Client: A phenylalanine on a helix of the transcription elongation factor GreA, from Chloroflexota, marks the site that this 79-residue minibinder covers.

The target is: MGEFRILAMAPNETFLTKEGLIQLQRELQSLKTDRRPELAAGIRKALENGGDIDNAEYDEIKNQQGIAEGRIIFLEDLLAKATIAPEIKVENSHIIGFGASITVENESGGKQKYTIVGSAESAPLENKISIESPVGSSLIGHKVGDKITIKTPSGESKLKIIKIH

The starting binder is: SEEEEIARDAFYAIIQQMINAFENGLYSEKEIKDEARILESAFKKRPAYRKYIPKLRRILKAKNEKELLKVLKEVKKEI

Predicted starting complex, target first:
Amino acid sequence: MGEFRILAMAPNETFLTKEGLIQLQRELQSLKTDRRPELAAGIRKALENGGDIDNAEYDEIKNQQGIAEGRIIFLEDLLAKATIAPEIKVENSHIIGFGASITVENESGGKQKYTIVGSAESAPLENKISIESPVGSSLIGHKVGDKITIKTPSGESKLKIIKIH
Amino acid sequence: SEEEEIARDAFYAIIQQMINAFENGLYSEKEIKDEARILESAFKKRPAYRKYIPKLRRILKAKNEKELLKVLKEVKKEI
């Protein structure tokens, strides 16, 4: 019988593993040095090509710019306040645990990859979901072939575990 | 201004991502609020974003998941 453990963290502190910190710093660097200039150049080119009527290319690049800039602001403040904590891993490749990367399949046959991380490292756009999320918590302890049902605010969702990486 | 336009697009994207992640079980209520607290701190440092702080505070005050989703959707419409 599995027991859950609730680890209380200080409310105003963000805890990251050393590897998590390095990965988020690399993401922030890439966003600022590569992605931001790429988006700025793309906006200029979309305006040159599409003009003033039905410019779907411009609209999409502006949306991507919003996503990138929002992420930059979040990461800058998160990393300014982060505290390094030891990583705790369960070394069991056939059972989903903290840090696992997995592929699941929904009822429509769509496949999705997730990496299970701590709450501070959660980044759904990068398929990093926390052990505390409805999807993440429901996946813990399962194995390839299992089917799980998850209650979400939008309703019930059913997933089949296809692969553990 | 360009900075204000970028700020609006960024805040809209943040709220839309919160809604999507919350509805699909990828974020918990706690995680939404943790992100909102980080963003409030970050926005205080950036004049173009300060006008969105009251909307972040509304998100933080939501009492349960049903109210949180409602507030997120209301905030999105107001942007």

How do they fit together?

Consultant: That phenylalanine is F74, and the binder's second helix lies against it. The first helix runs along target K62 through G70, while the loop between the two reaches target P124 and V135. The structures are computed, so every effect on binding is a forecast rather than a measurement. Each step is compared with the parent sequence, the best design up to that point.

Client: Start with E23->K/Y27->M/E31->D, in and around that loop.

Consultant: Binder E23 makes backbone hydrogen bonds with target T152 and S154, and Y27 touches target S122 and P124. E31 hydrogen-bonds to target S119 and S130, close to the negative E132. With these edits the modelled interaction gets stronger, and all three carry forward. The hydrogen bonds persist, M27 keeps P124, and binder D34 gains a bond to S119. A shorter acid may fit the serines better, but no single edit can take the credit.

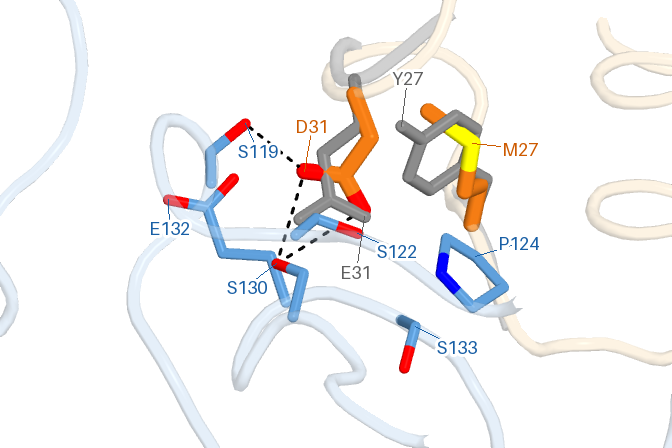
Binder edits E31->D and Y27->M near target S119, P124 and S130, with old side chains gray, new ones orange and target residues blue. Here and below, any dashes link polar atoms that lie close in one sampled model; the discussion ignores those that don't recur across predictions.

Client: What about D9->N/I38->Q?

Consultant: In helix 1, D9 forms a salt bridge with target K62. In helix 2, I38 rests against target F74, D77 and L78. Predicted binding is much weaker for this pair. N9 touches K62 without the charge pairing, and Q38 retains only F74. Either the lost bridge or a polar amide on a hydrophobic patch could be responsible.

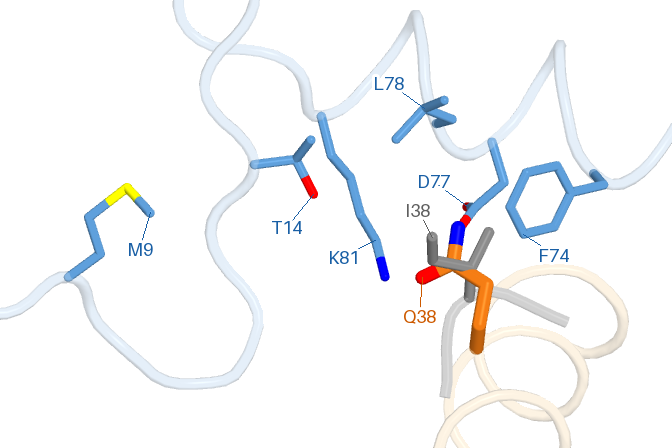
Binder edit I38->Q beside target F74, D77 and L78.

Client: And D34->P?

Consultant: D34, in helix 2, hydrogen-bonds to target S119. Proline there is expected to hurt badly, and the binder can no longer be placed reliably. Proline lacks the backbone hydrogen that a helix uses, so it plausibly distorts this segment.

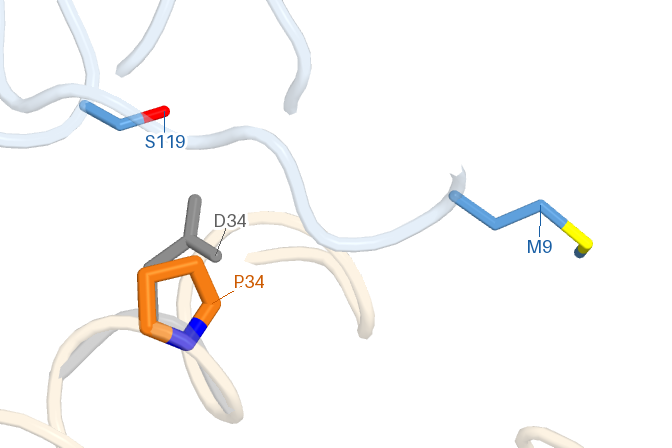
Binder edit D34->P near target M9 and S119.

Client: How does E35->M fare?

Consultant: E35, also in helix 2, leans on target F74. The methionine version outperforms in silico and becomes the parent sequence. M35 touches the same ring, so the likely gain is chemical: a flexible, nonpolar side chain suits an aromatic surface better than a carboxylate, which prefers water.

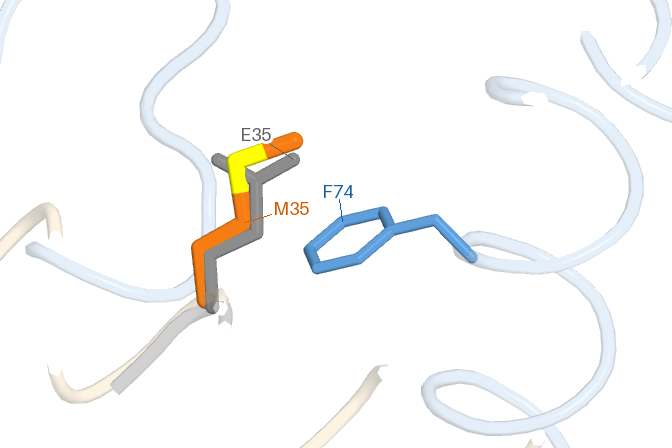
Binder edit E35->M beside target F74.

Client: What does A10->V do?

Consultant: A10 sits in helix 1 against target E69. The modelled interaction gets far weaker. V10 still meets E69, but binder I6 loses its contact with that residue. A branched side chain may wedge apart two closely spaced helices.

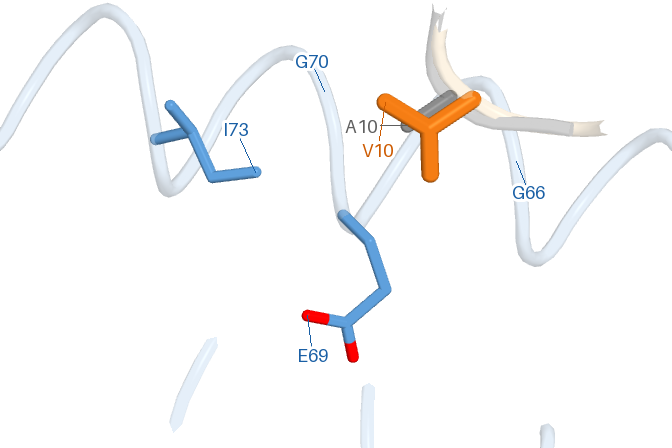
Binder edit A10->V facing target G66, E69 and G70.

Client: Take E5->Q/S28->D/D31->A.

Consultant: Here E5, in helix 1, only grazes target K62, and loop residue S28 brushes target E132, S133 and P134. D31 bonds to target S119 and S130. This step is markedly inferior by the score. Q5 has no lasting contact, A31 cannot make the serine bonds, and D28 puts a negative charge beside E132. Lost bonds and repulsion are both plausible causes.

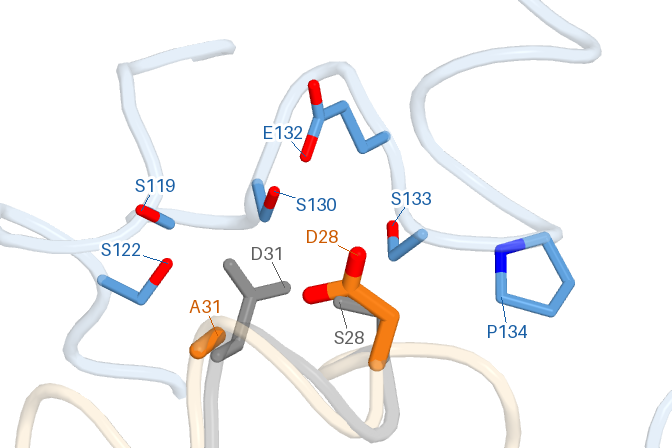
Binder edits D31->A and S28->D near target S119, S130 and E132.

Client: What happens with A42->T?

Consultant: A42, in helix 2, touches target D77. Threonine underperforms in silico by a wide margin. It adds a hydrogen bond to D77 and contact with target I73, but binder S41 loses its own bond to D77, and binder I38 loses target L78. The extra bulk seems to disturb its neighbors.

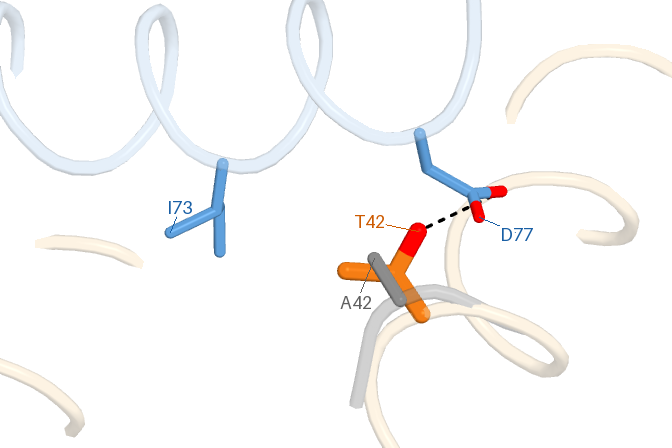
Binder edit A42->T beside target I73 and D77.

Client: And K30->R?

Consultant: K30, early in helix 2, forms a salt bridge with target E132. Predicted binding is essentially unchanged, so the parent sequence keeps lysine. Arginine makes the same bridge, suggesting that either positive side chain serves.

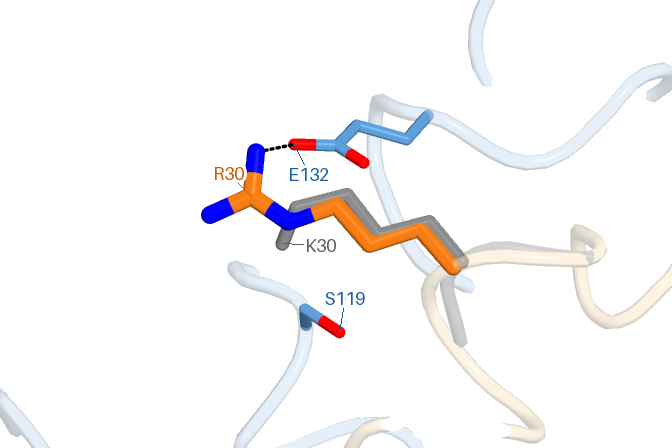
Binder edit K30->R near target S119 and E132.

Client: How about A13->L/D34->E/R46->K?

Consultant: A13, in helix 1, lies against target G66 and I67, and D34 bonds to target S119. R46, in the loop after helix 2, touches target I73 and pairs with E76. The combination is expected to hurt. K46 keeps both partners, E34 shifts its hydrogen bond to target T14, and L13 also reaches target N63. Meanwhile binder D9, A10 and I14 lose contacts, which hints that leucine displaces helix 1, though its effect is not isolated.

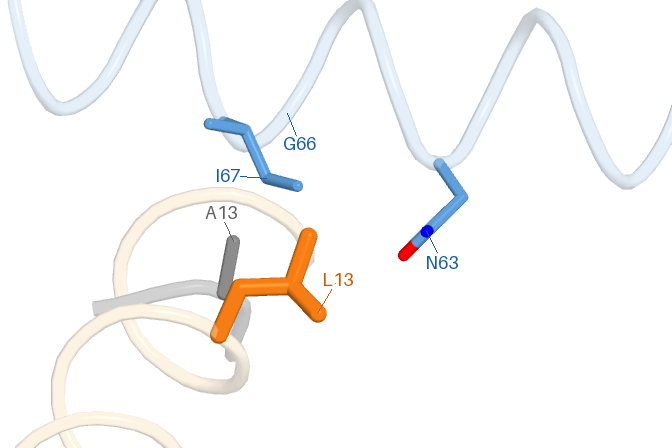
Binder edit A13->L facing target N63, G66 and I67.

Client: What of N24->G/S41->Q/A42->F?

Consultant: N24, ending helix 1, skims target V135, T152 and S154. S41 hydrogen-bonds to target D77 and K81, and A42 also meets D77. Predicted binding is far weaker, with no dependable arrangement from which to read contacts. Crowding by phenylalanine would fit the threonine result at binder position 42, but the other edits may contribute.

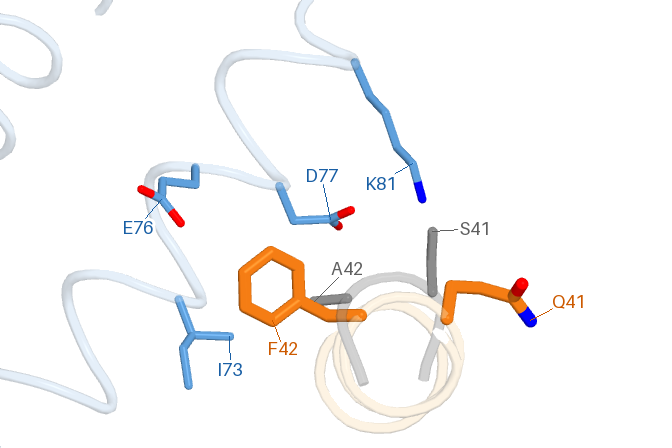
Binder edits A42->F and S41->Q near target I73, D77 and K81.

Client: Consider A10->T/S28->R.

Consultant: A10 contacts target E69, while S28 lightly meets target E132 through P134. This step underperforms heavily in silico, and the complex is too uncertain for contacts to explain why. Threonine branches as valine does, so binder position 10 may again be overfilled, although arginine could matter too.

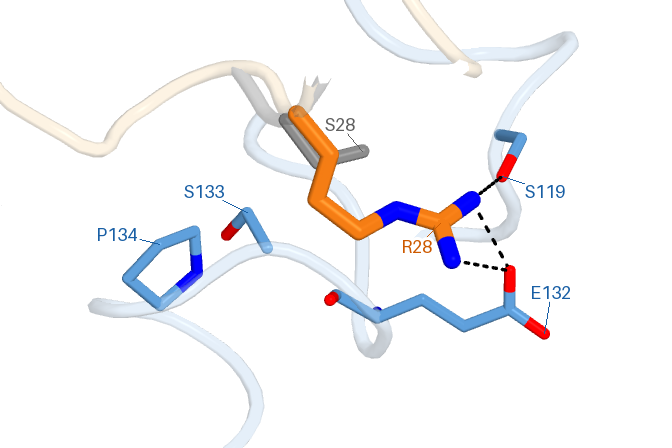
Binder edit S28->R near target E132, S133 and P134.

Client: What comes of A21->G/G25->A/R46->L?

Consultant: A21, in helix 1, touches target P124. Loop residue G25 bonds backbone to backbone with target V135, and R46 bridges to target E76. The modelled interaction gets much weaker. G21 lets go of P124, and L46 keeps target I73 but loses the bridge. A25 retains its bond while pressing on target P134 and T152, and binder K23 loses its backbone bonds. The added methyl may shift the loop.

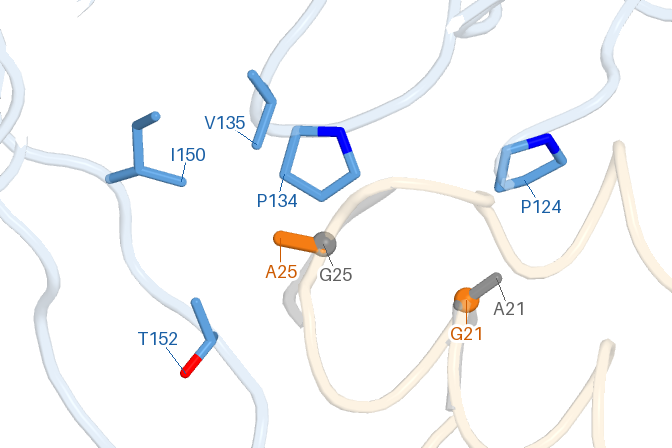
Binder edits G25->A and A21->G near target P124, P134, V135 and T152.

Client: And I14->L/D34->Q?

Consultant: I14, in helix 1, covers target G70, and D34 bonds to target S119. The pair is superior by the score, so both edits enter the parent sequence. L14 and Q34 keep those same partners, leaving the gain unexplained by contacts. Both residues generally favor helices more than those they replace, which might help.

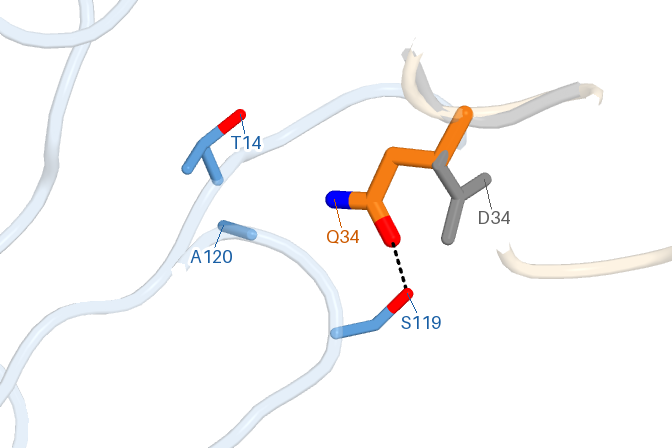
Binder edit D34->Q near target T14, S119 and A120.

Client: Where does M27->L/D31->E land?

Consultant: M27 rests on target P124, and D31 bonds to target S119 and S130. The result is inferior by the score. Those contacts survive, but E31 brings its charge near target E132, and binder Q34 loses its bond to S119. The longer acid may fit less well, consistent with the first step, although position 27 changes both times.

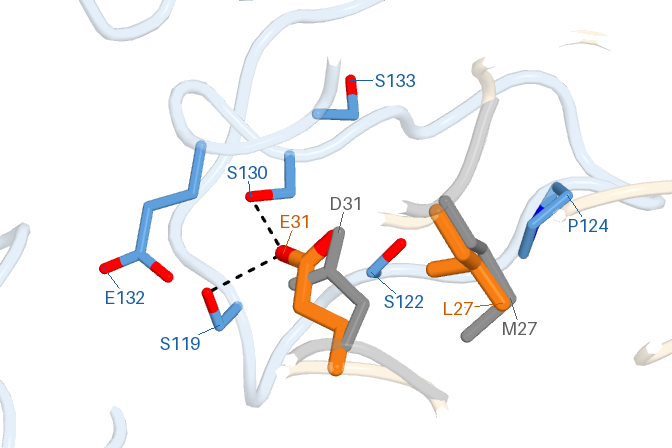
Binder edits D31->E and M27->L near target S119, P124, S130 and E132.

Client: What about G25->S/Q34->V?

Consultant: G25 has its backbone bond with target V135, and Q34 bonds to target S119. These edits are expected to hurt substantially. V34 finds no stable partner. S25 keeps its bond but presses on target P134 and T152, while binder K23 loses its backbone bonds and binder L39 leaves target F74. The resemblance to A25 suggests there is little room for a side chain.

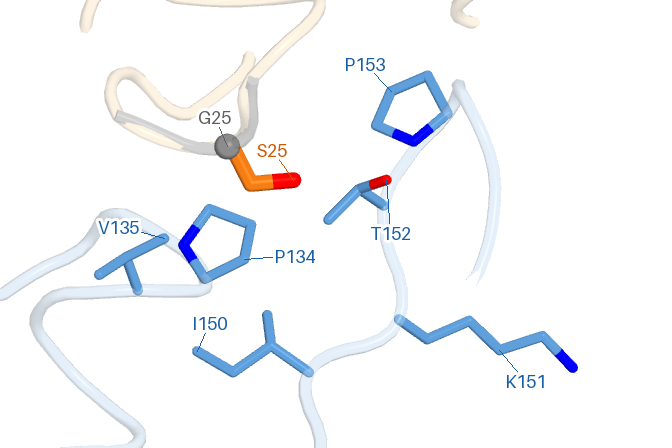
Binder edit G25->S among target P134, V135 and T152.

Client: How does I6->Q/D9->W/I38->V compare?

Consultant: I6, in helix 1, touches target Q65 and E69, D9 pairs with target K62, and I38 meets target F74 and L78. Predicted binding is weaker. Q6 keeps only E69, while V38 retains its partners and adds target D77. W9 lies against target K62 and N63, but the salt bridges from binder positions 5 and 9 both disappear, a likely part of the cost.

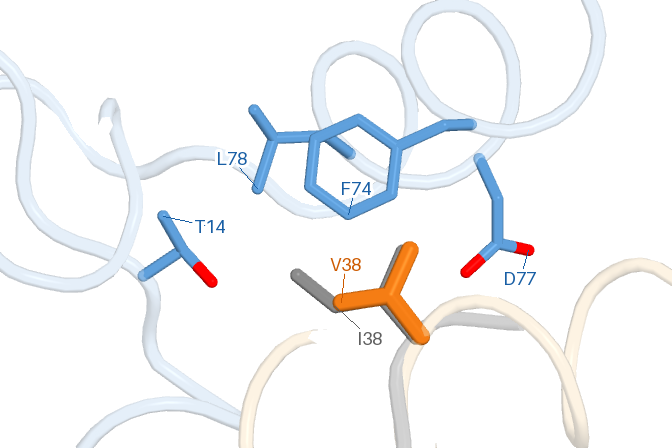
Binder edit I38->V beside target F74, D77 and L78.

Client: Which design is best overall?

Consultant: It carries I14->L/E23->K/Y27->M/E31->D/D34->Q/E35->M. Its predicted binding is far stronger than the starting binder's, and its interface is modelled with confidence.

Its sequence is: SEEEEIARDAFYALIQQMINAFKNGLMSEKDIKQMARILESAFKKRPAYRKYIPKLRRILKAKNEKELLKVLKEVKKEI

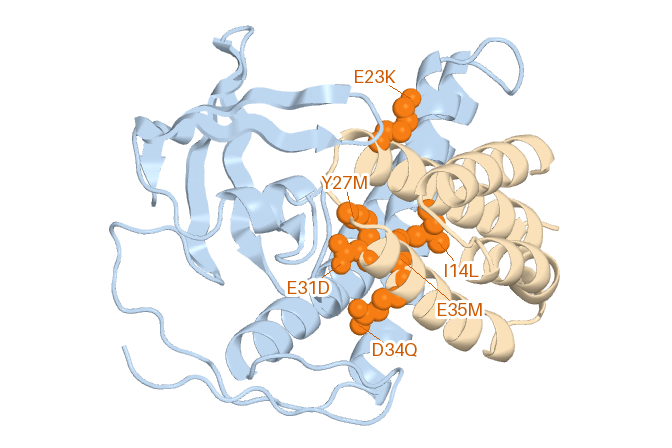
The whole final complex, with the target pale blue, the binder pale orange and side chains that differ from the start as orange spheres.

Client: So what does this target want from a binder?

Consultant: The predictions favor nonpolar cover for target F74 from binder M35, I38 and L39, with methionine at 35 the only gain traced to a single edit. Binder F43 and Y49 cover target I73, and binder L26 nestles among target Y114, P124, I129 and V135, though no edit tests those three.

Around that core, they favor matched polar groups: binder D9 for target K62, a positive residue at 46 for target E76, and S41 for target D77 and K81. Binder D31 and Q34 share target S119, with D31 also reaching S130.

Where the chains come close, small residues are preferred: alanine at binder 10 and 42 and, on evidence from combined edits, alanine at 13 and glycine at 25. The predictions argue against added bulk there and against proline at 34. More tentatively, they also discourage a polar residue at 38 and negative charge brought closer to target E132.